# Side-chain recognition between a minibinder and a Thiothrix DUF3106 protein

The starting design is an 88-residue, three-helix minibinder set against a largely helical target, a DUF3106 domain-containing protein from Thiothrix.

Starting design: WDYFQYLMLHFAKNMPKIYRKASDFLEYMVYEHPDSISEEELKEFFEILRKMAEAQEKAAKGDDKGVDEFFYYYFKFLDKVRKFLRRQ

Target, possibly one domain of the full protein: MSGQAMAETVKWEALSANEQAVLKPFAAQWSAFPESKQQSLRRWAAKSPEERARIKQRYADWKQLPAPRQAQISHQLKRYKEMPPAKRAKIKAWHRWVKTLPSAEQKKLREVWSTLGEAERKAYMQTLRQRYGG

Modelled complex:
Amino acid sequence: MSGQAMAETVKWEALSANEQAVLKPFAAQWSAFPESKQQSLRRWAAKSPEERARIKQRYADWKQLPAPRQAQISHQLKRYKEMPPAKRAKIKAWHRWVKTLPSAEQKKLREVWSTLGEAERKAYMQTLRQRYGG
Amino acid sequence: WDYFQYLMLHFAKNMPKIYRKASDFLEYMVYEHPDSISEEELKEFFEILRKMAEAQEKAAKGDDKGVDEFFYYYFKFLDKVRKFLRRQ
């Protein structure tokens, strides 16, 4: 067994040189962190500097969003939960049908969908339905 | 309607990538706020991620309920992040 059944903390001195460099601000606190925090921090340290920079930027961008914009995420959860089951089923059936299209058509649909207005989307779907059935 | 069609086109194909981004976000959040996030709160975040991973497995097997569950837990994750950051 690879030791997955044992939830163990790790001593600071046992961390790699890279882990110690990335996690240096926590050296004094390290032994007091529970295993779950230690593991989370070790996974962070294992990322490349480029990955860490990208993640830091996404986090900074999220934090700086205006409160109404951040709240839009909760609104999407509410919209999904409040959607009538019949409507959800129609969206899922539509997607199942899309998955039966040739992969080139699926890729094209993904690339253009957000650029089309409502009327263009309807016309595009009509063309696909005529060609492939749906 | 159109928003959920967009989600299905992009996120259903990219569930593993979305899961990884949420996991990465949590890892950095712990790095930035190690004393603010309680052990109980961290367990709650991990449980949401675990539910997302389970939903992804169901969806990979063709169970459409997996897609619904993945979106539910993804939005729940983002909402929990929002609430945590407001407290900071």
């Amino acid at each position: 067994m690879s030791g997955q059944a044992m939830a163990e903390t790790v001593k600071w001195e046992a961390l790699s040189a890279n882990e110690q460099a990335v996690l240096k601000p926590f050296a004094a606190q390290w032994s007091a962190f529970p295993e779950s925090k230690q593991q989370s921090l070790r996974r962070w340290a294992a990322k490349s500097p480029e990955e860490r920079a990208r993640i830091k930027q996404r986090y900074a961008d999220w934090k700086q969003l205006p409160a109404p914009r951040q709240a839009q995420i909760s609104h999407q959860l509410k919209r999904y939960k409040e959607m009538p089951p019949a409507k959800r089923a129609k969206i899922k059936a539509w997607h199942r049908w899309v998955k039966t299209l040739p992969s080139a058509e699926q890729k094209k649909l993904r690339e253009v969908w957000s650029t089309l207005g409502e009327a263009e989307r309807k016309a595009y779907m009509q063309t696909l339905r005529q060609r492939y059935g749906g | 309607w159109d928003y959920f069609q967009y989600l299905m086109l992009h996120f259903a194909k990219n569930m593993p990538k979305i899961y990884r981004k949420a996991s990465d976000f949590l890892e950095y959040m712990v790095y930035e706020h190690p004393d603010s996030i309680s052990e109980e709160e961290l367990k709650e975040f991990f449980e949401i991620l675990r539910k997302m991973a389970e939903a992804q497995e169901k969806a990979a097997k063709g169970d459409d309920k997996g897609v619904d569950e993945f979106f539910y837990y993804y939005f729940k994750f983002l909402d929990k992040v929002r609430k945590f950051l407001r407290r900071q």

Binder helix 1 supplies much of the interface, from F4 against target Y80 and I91 to Y31 against target F26 and W44. Helix 3 follows target residues from Y59 to R96, while helix 2 touches the region around target K37. All structures and outcomes are computed, not measured, with each effect drawn from a comparison of predicted interfaces.

Each design is built on the best so far, the incumbent, and compared with it. Residues belong to the binder unless labelled as the target's.

## D24F, V30L and E39I

In helix 1, D24 forms a salt bridge with target K47, and V30 rests on target S40 and L41. In helix 2, E39 touches target P34. With all three replaced, predicted affinity falls sharply, and no reliable binding mode emerges. Losing the charge pair may contribute, but the substitutions cannot be separated.

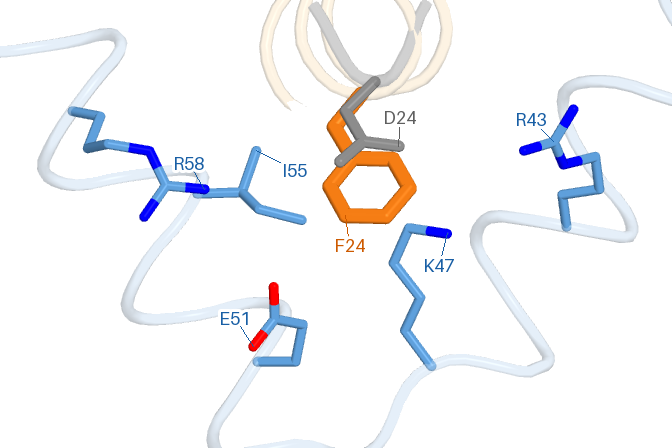
D24F near target K47 and I55, with the old side chain gray, the new one orange and target residues blue. Throughout, dashed lines are the polar contacts of just the one model drawn; the text goes by what most predictions agree on, which may be fewer bonds.

## E32P

E32, at the end of helix 1, only grazes target Y59. The modelled interface deteriorates severely with proline there, leaving the binder's placement uncertain. Proline lacks an amide hydrogen and restricts the backbone, so it probably distorts this turn.

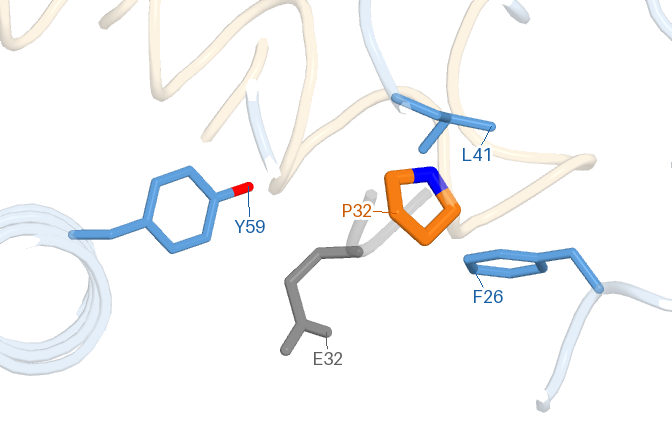
E32P overlaid near target F26, L41 and Y59.

## E27D

E27 in helix 1 pairs with target R43 and K47. Shortening it by one methylene raises predicted affinity, and this design becomes the incumbent. D27 gives up target K47 but keeps the bridge to target R43 and adds a hydrogen bond to target S40. The shorter reach seems to suit these neighbors on one helical face.

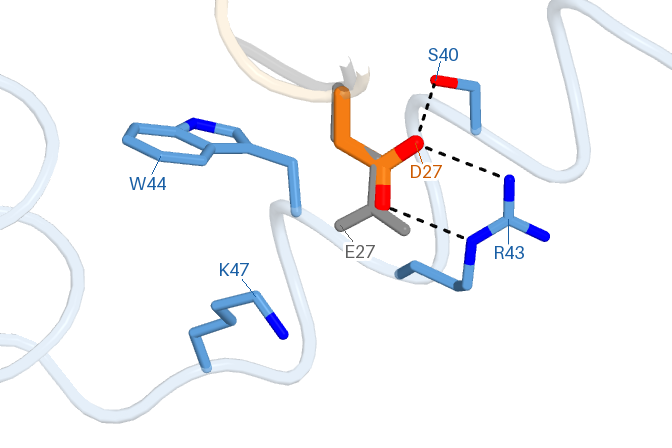
E27D beside target S40, R43 and K47.

## D24H, D35T and I37L

D24 pairs with target K47. In the loop after helix 1, D35 brushes target Q29 and I37 makes a backbone hydrogen bond to target K37. Predicted affinity falls steeply for this design, which finds no dependable orientation. Either the missing acid at 24 or a reshaped loop could be responsible.

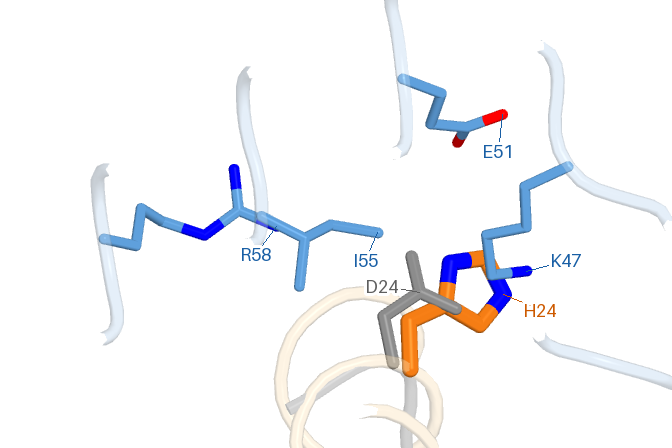
D24H overlaid near target K47, E51 and I55.

## W1M

W1, at the amino terminus, has no lasting target contact in the incumbent. Methionine leaves the modelled interface essentially unchanged and is not kept. M1 likewise finds no steady partner, which may explain the indifference.

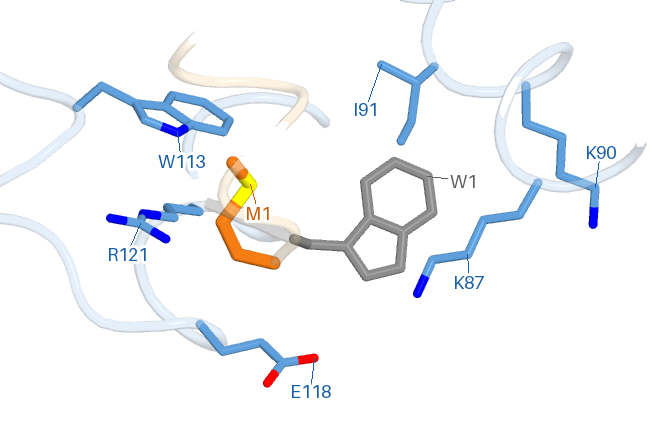
W1M near target I91, W113 and R121.

## R86Y

R86, late in helix 3, lightly touches target A67 and Q70. Predicted affinity holds about level, so arginine stays. Y86 makes no persistent contact, suggesting a peripheral position.

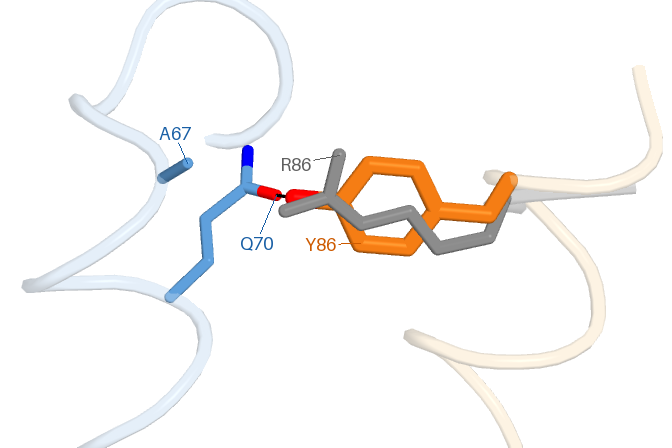
R86Y near target A67 and Q70.

## L78F

L78 in helix 3 lies against target I73. The modelled interface improves with phenylalanine, which is carried forward. F78 meets the same isoleucine, and F75 now reaches it too. The larger ring plausibly fills out this hydrophobic patch.

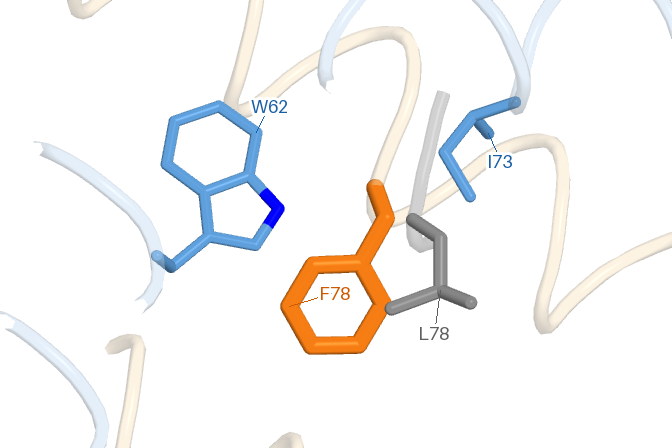
L78F with target W62 and I73.

## L26D, Y31F and Y72P

In helix 1, L26 skims target S40 and Y31 nestles among target L23, F26, L41 and W44. In helix 3, Y72 meets target L77, Y80 and K81. The modelled interface deteriorates greatly, with no trustworthy arrangement of the chains. A mid-helix proline and a charge replacing leucine could both disturb the fold, so the role of the Y31 hydroxyl remains unknown.

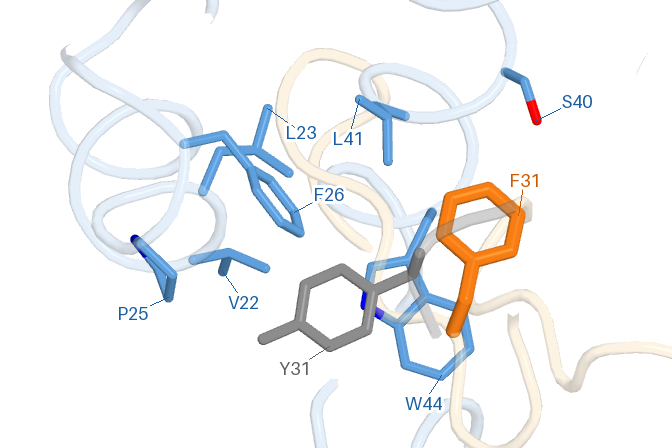
Y31F overlaid among target L23, F26, L41 and W44.

## W1Q, D24V and V30F

In this incumbent, W1 touches target R121, D24 meets target K47 and I55, and V30 contacts target K37, S40 and L41. Predicted affinity falls. Q1 only grazes target R79, V24 reaches target W44 but forfeits the salt bridge, and F30 loses target S40. Every replacement of D24 so far accompanies a decline, which suggests that its charge matters, though none isolates it.

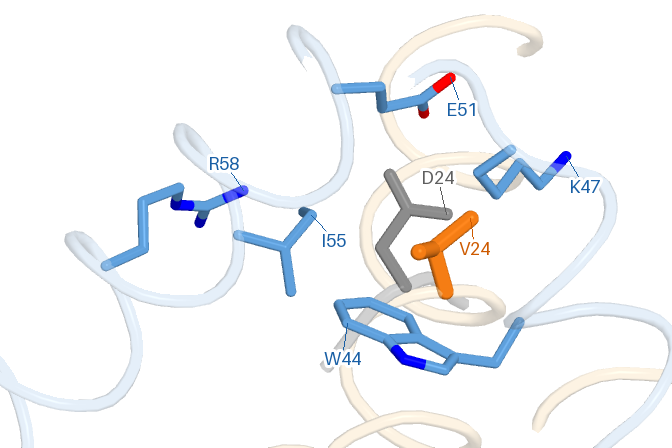
D24V beside target W44, K47 and I55.

## E39D

E39 in helix 2 leans on target P34. The shorter acid makes no appreciable difference to predicted affinity and is set aside. D39 keeps that contact and hydrogen-bonds to target S36, a gain that may count for little at the edge of the interface.

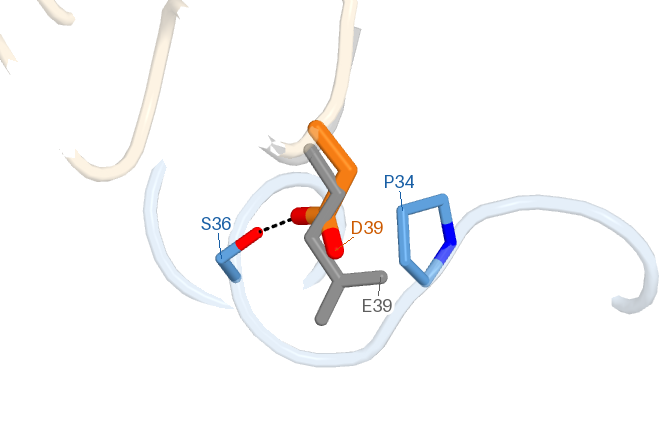
E39D with target P34 and S36.

## F71I

F71 in helix 3 has no consistent target partner. With isoleucine, the modelled interface improves, giving a new incumbent. Both I71 and F75 gain contact with target Y80. The smaller side chain may let the helix settle more closely around that ring.

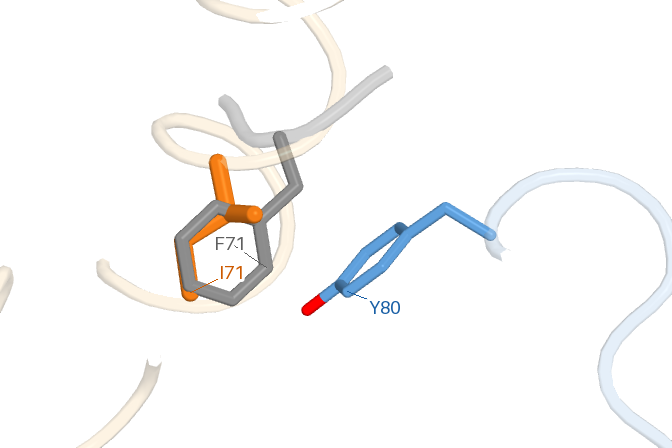
F71I beside target Y80.

## D68A

D68 in helix 3 hydrogen-bonds to target Y80 and forms a salt bridge with target R88. Trimming it to alanine brings a large fall in predicted affinity. The binder is modelled in a different position, with A68 against target F26, F33 and L41. The carboxylate's polar interactions probably help hold the helix in register.

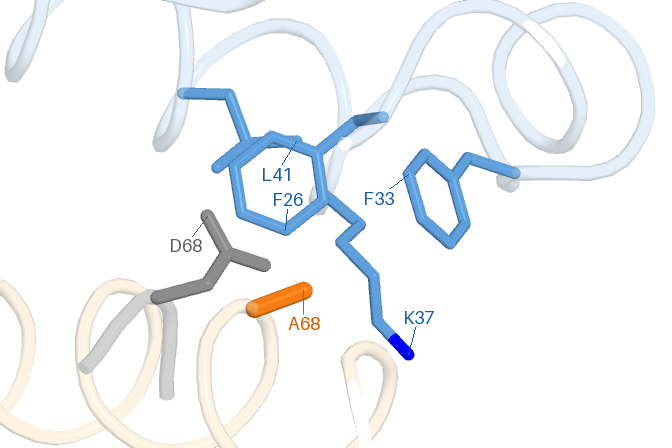
D68A in an overlay with target F26, F33 and L41.

## F4V, F75K and R82E

F4 in helix 1 sits among target R79, Y80, M83, K87 and I91. In helix 3, F75 covers target I73, Q76, L77 and Y80, while R82 lies along target W62 and Q70 and hydrogen-bonds to target S74. The modelled interface deteriorates sharply. V4 reaches only target Q76 and Y80, K75 bonds to target S74, and E82 retains only target W62. Lost aromatic packing is a likely cause, although the charge reversal may share the blame.

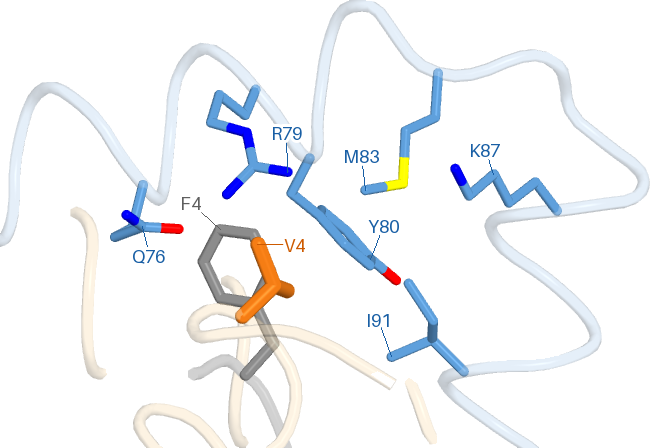
F4V among target Q76, Y80, M83 and I91.

## M29R

M29 in helix 1 rests against target Y59. Predicted affinity falls far below the incumbent's. R29 hydrogen-bonds to that tyrosine, but E32 and H33 both lose their contacts with it. The new bond apparently cannot repay the disruption of a site suited to a nonpolar side chain.

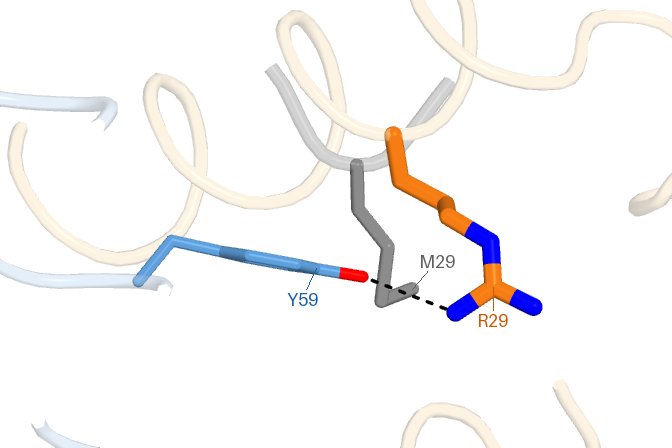
M29R beside target Y59.

## W1M, E32D and K65D

W1 now touches target I91, E32 lies against target Y59, and K65 in helix 3 just reaches target K92. Predicted affinity rises, and all three substitutions enter the incumbent. M1 tucks against target W94, L109 and W113. D32 hydrogen-bonds to target Y59 and pairs with target K63, while D65 pairs with target K92. W1M alone was neutral in an earlier background, so the new salt bridges are plausible contributors, but no substitution can be credited individually.

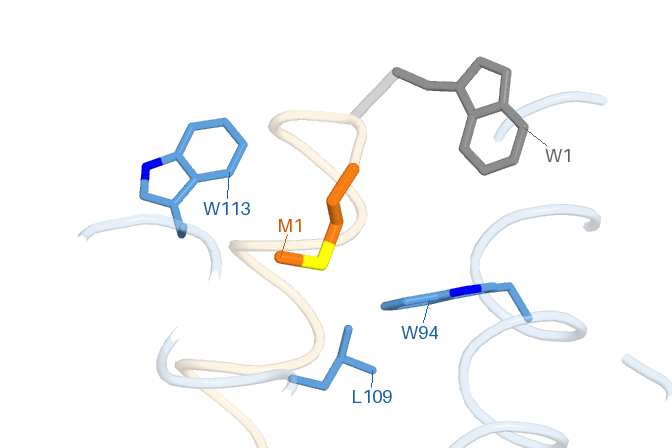
W1M in an overlay with target W94, L109 and W113.

## Y28L, Y31H and D32F

Toward the end of helix 1, Y28 contacts target W44, K56 and Y59, Y31 fills the patch around target L23 and L41, and D32 engages target Y59 and K63. The modelled interface deteriorates. L28 keeps its partners and adds target I55. H31 hydrogen-bonds to target W44 but loses both leucines, and F32 trades its polar bonds for packing against target K56 and Y59. Reduced hydrophobic coverage and the missing salt bridge may both matter.

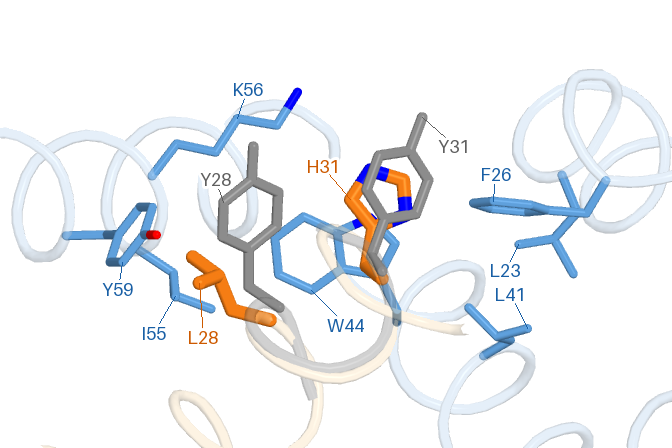
Y31H and Y28L with target F26, W44, I55 and Y59.

## F4E, V81Y and R82L

F4 occupies the site around target Y80, M83 and I91. In helix 3, V81 has no stable target contact, and R82 hydrogen-bonds to target S74. Predicted affinity falls, so the incumbent stands. E4 forms salt bridges with target R79 and K87 but leaves target Y80. Y81 gains target Y59 and W62, while L82 loses the serine bond. The added contacts seem not to offset what the ring and the arginine supplied.

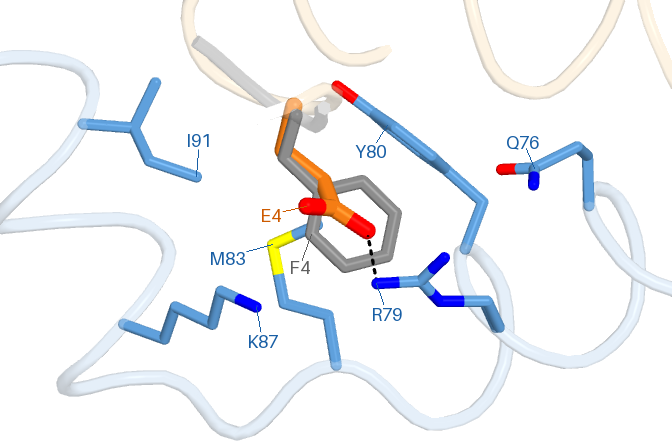
F4E among target R79, Y80, K87 and I91.

## The final design and what the target favors

The best design of the series carries W1M, E27D, E32D, K65D, F71I and L78F. Its interface is confidently modelled, and its predicted affinity is far above that of the start.

Final design: MDYFQYLMLHFAKNMPKIYRKASDFLDYMVYDHPDSISEEELKEFFEILRKMAEAQEKAAKGDDDGVDEFIYYYFKFFDKVRKFLRRQ

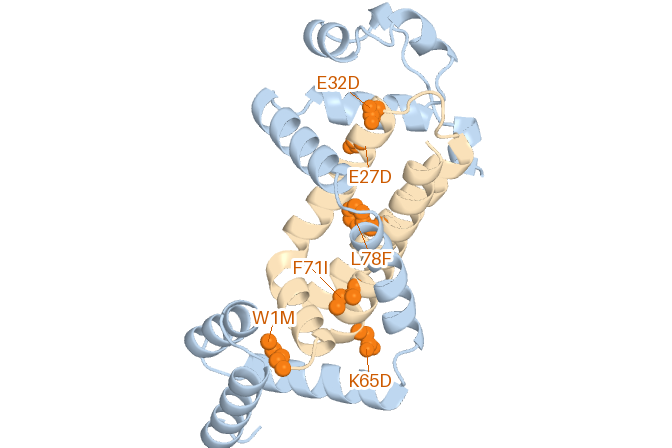
The final complex, with the target pale blue, the binder pale orange and side chains that differ from the start as orange spheres.

The predictions favor hydrophobic coverage along helices 1 and 3. Single substitutions support phenylalanine at 78 against target I73, isoleucine at 71 against target Y80, and methionine over arginine at 29 against target Y59. The aromatic residues F4, Y31 and F75 also appear worth keeping, though that evidence comes from combined substitutions.

Around this packing, the predictions favor short acids facing the target's basic residues. The clearest cases are D27, with target S40 and R43, and D68, with target Y80 and R88, each joining a hydrogen bond to a salt bridge. D24, D32 and D65, opposite target K47, K63 and K92 respectively, fit the pattern on less direct evidence. Positions 1, 39 and 86 tolerate the single changes tried.

The predictions disfavor proline in the helices, charges in place of hydrophobic anchors, and removal of paired acids. A new hydrogen bond or salt bridge is not expected to help here if it displaces well-fitted packing.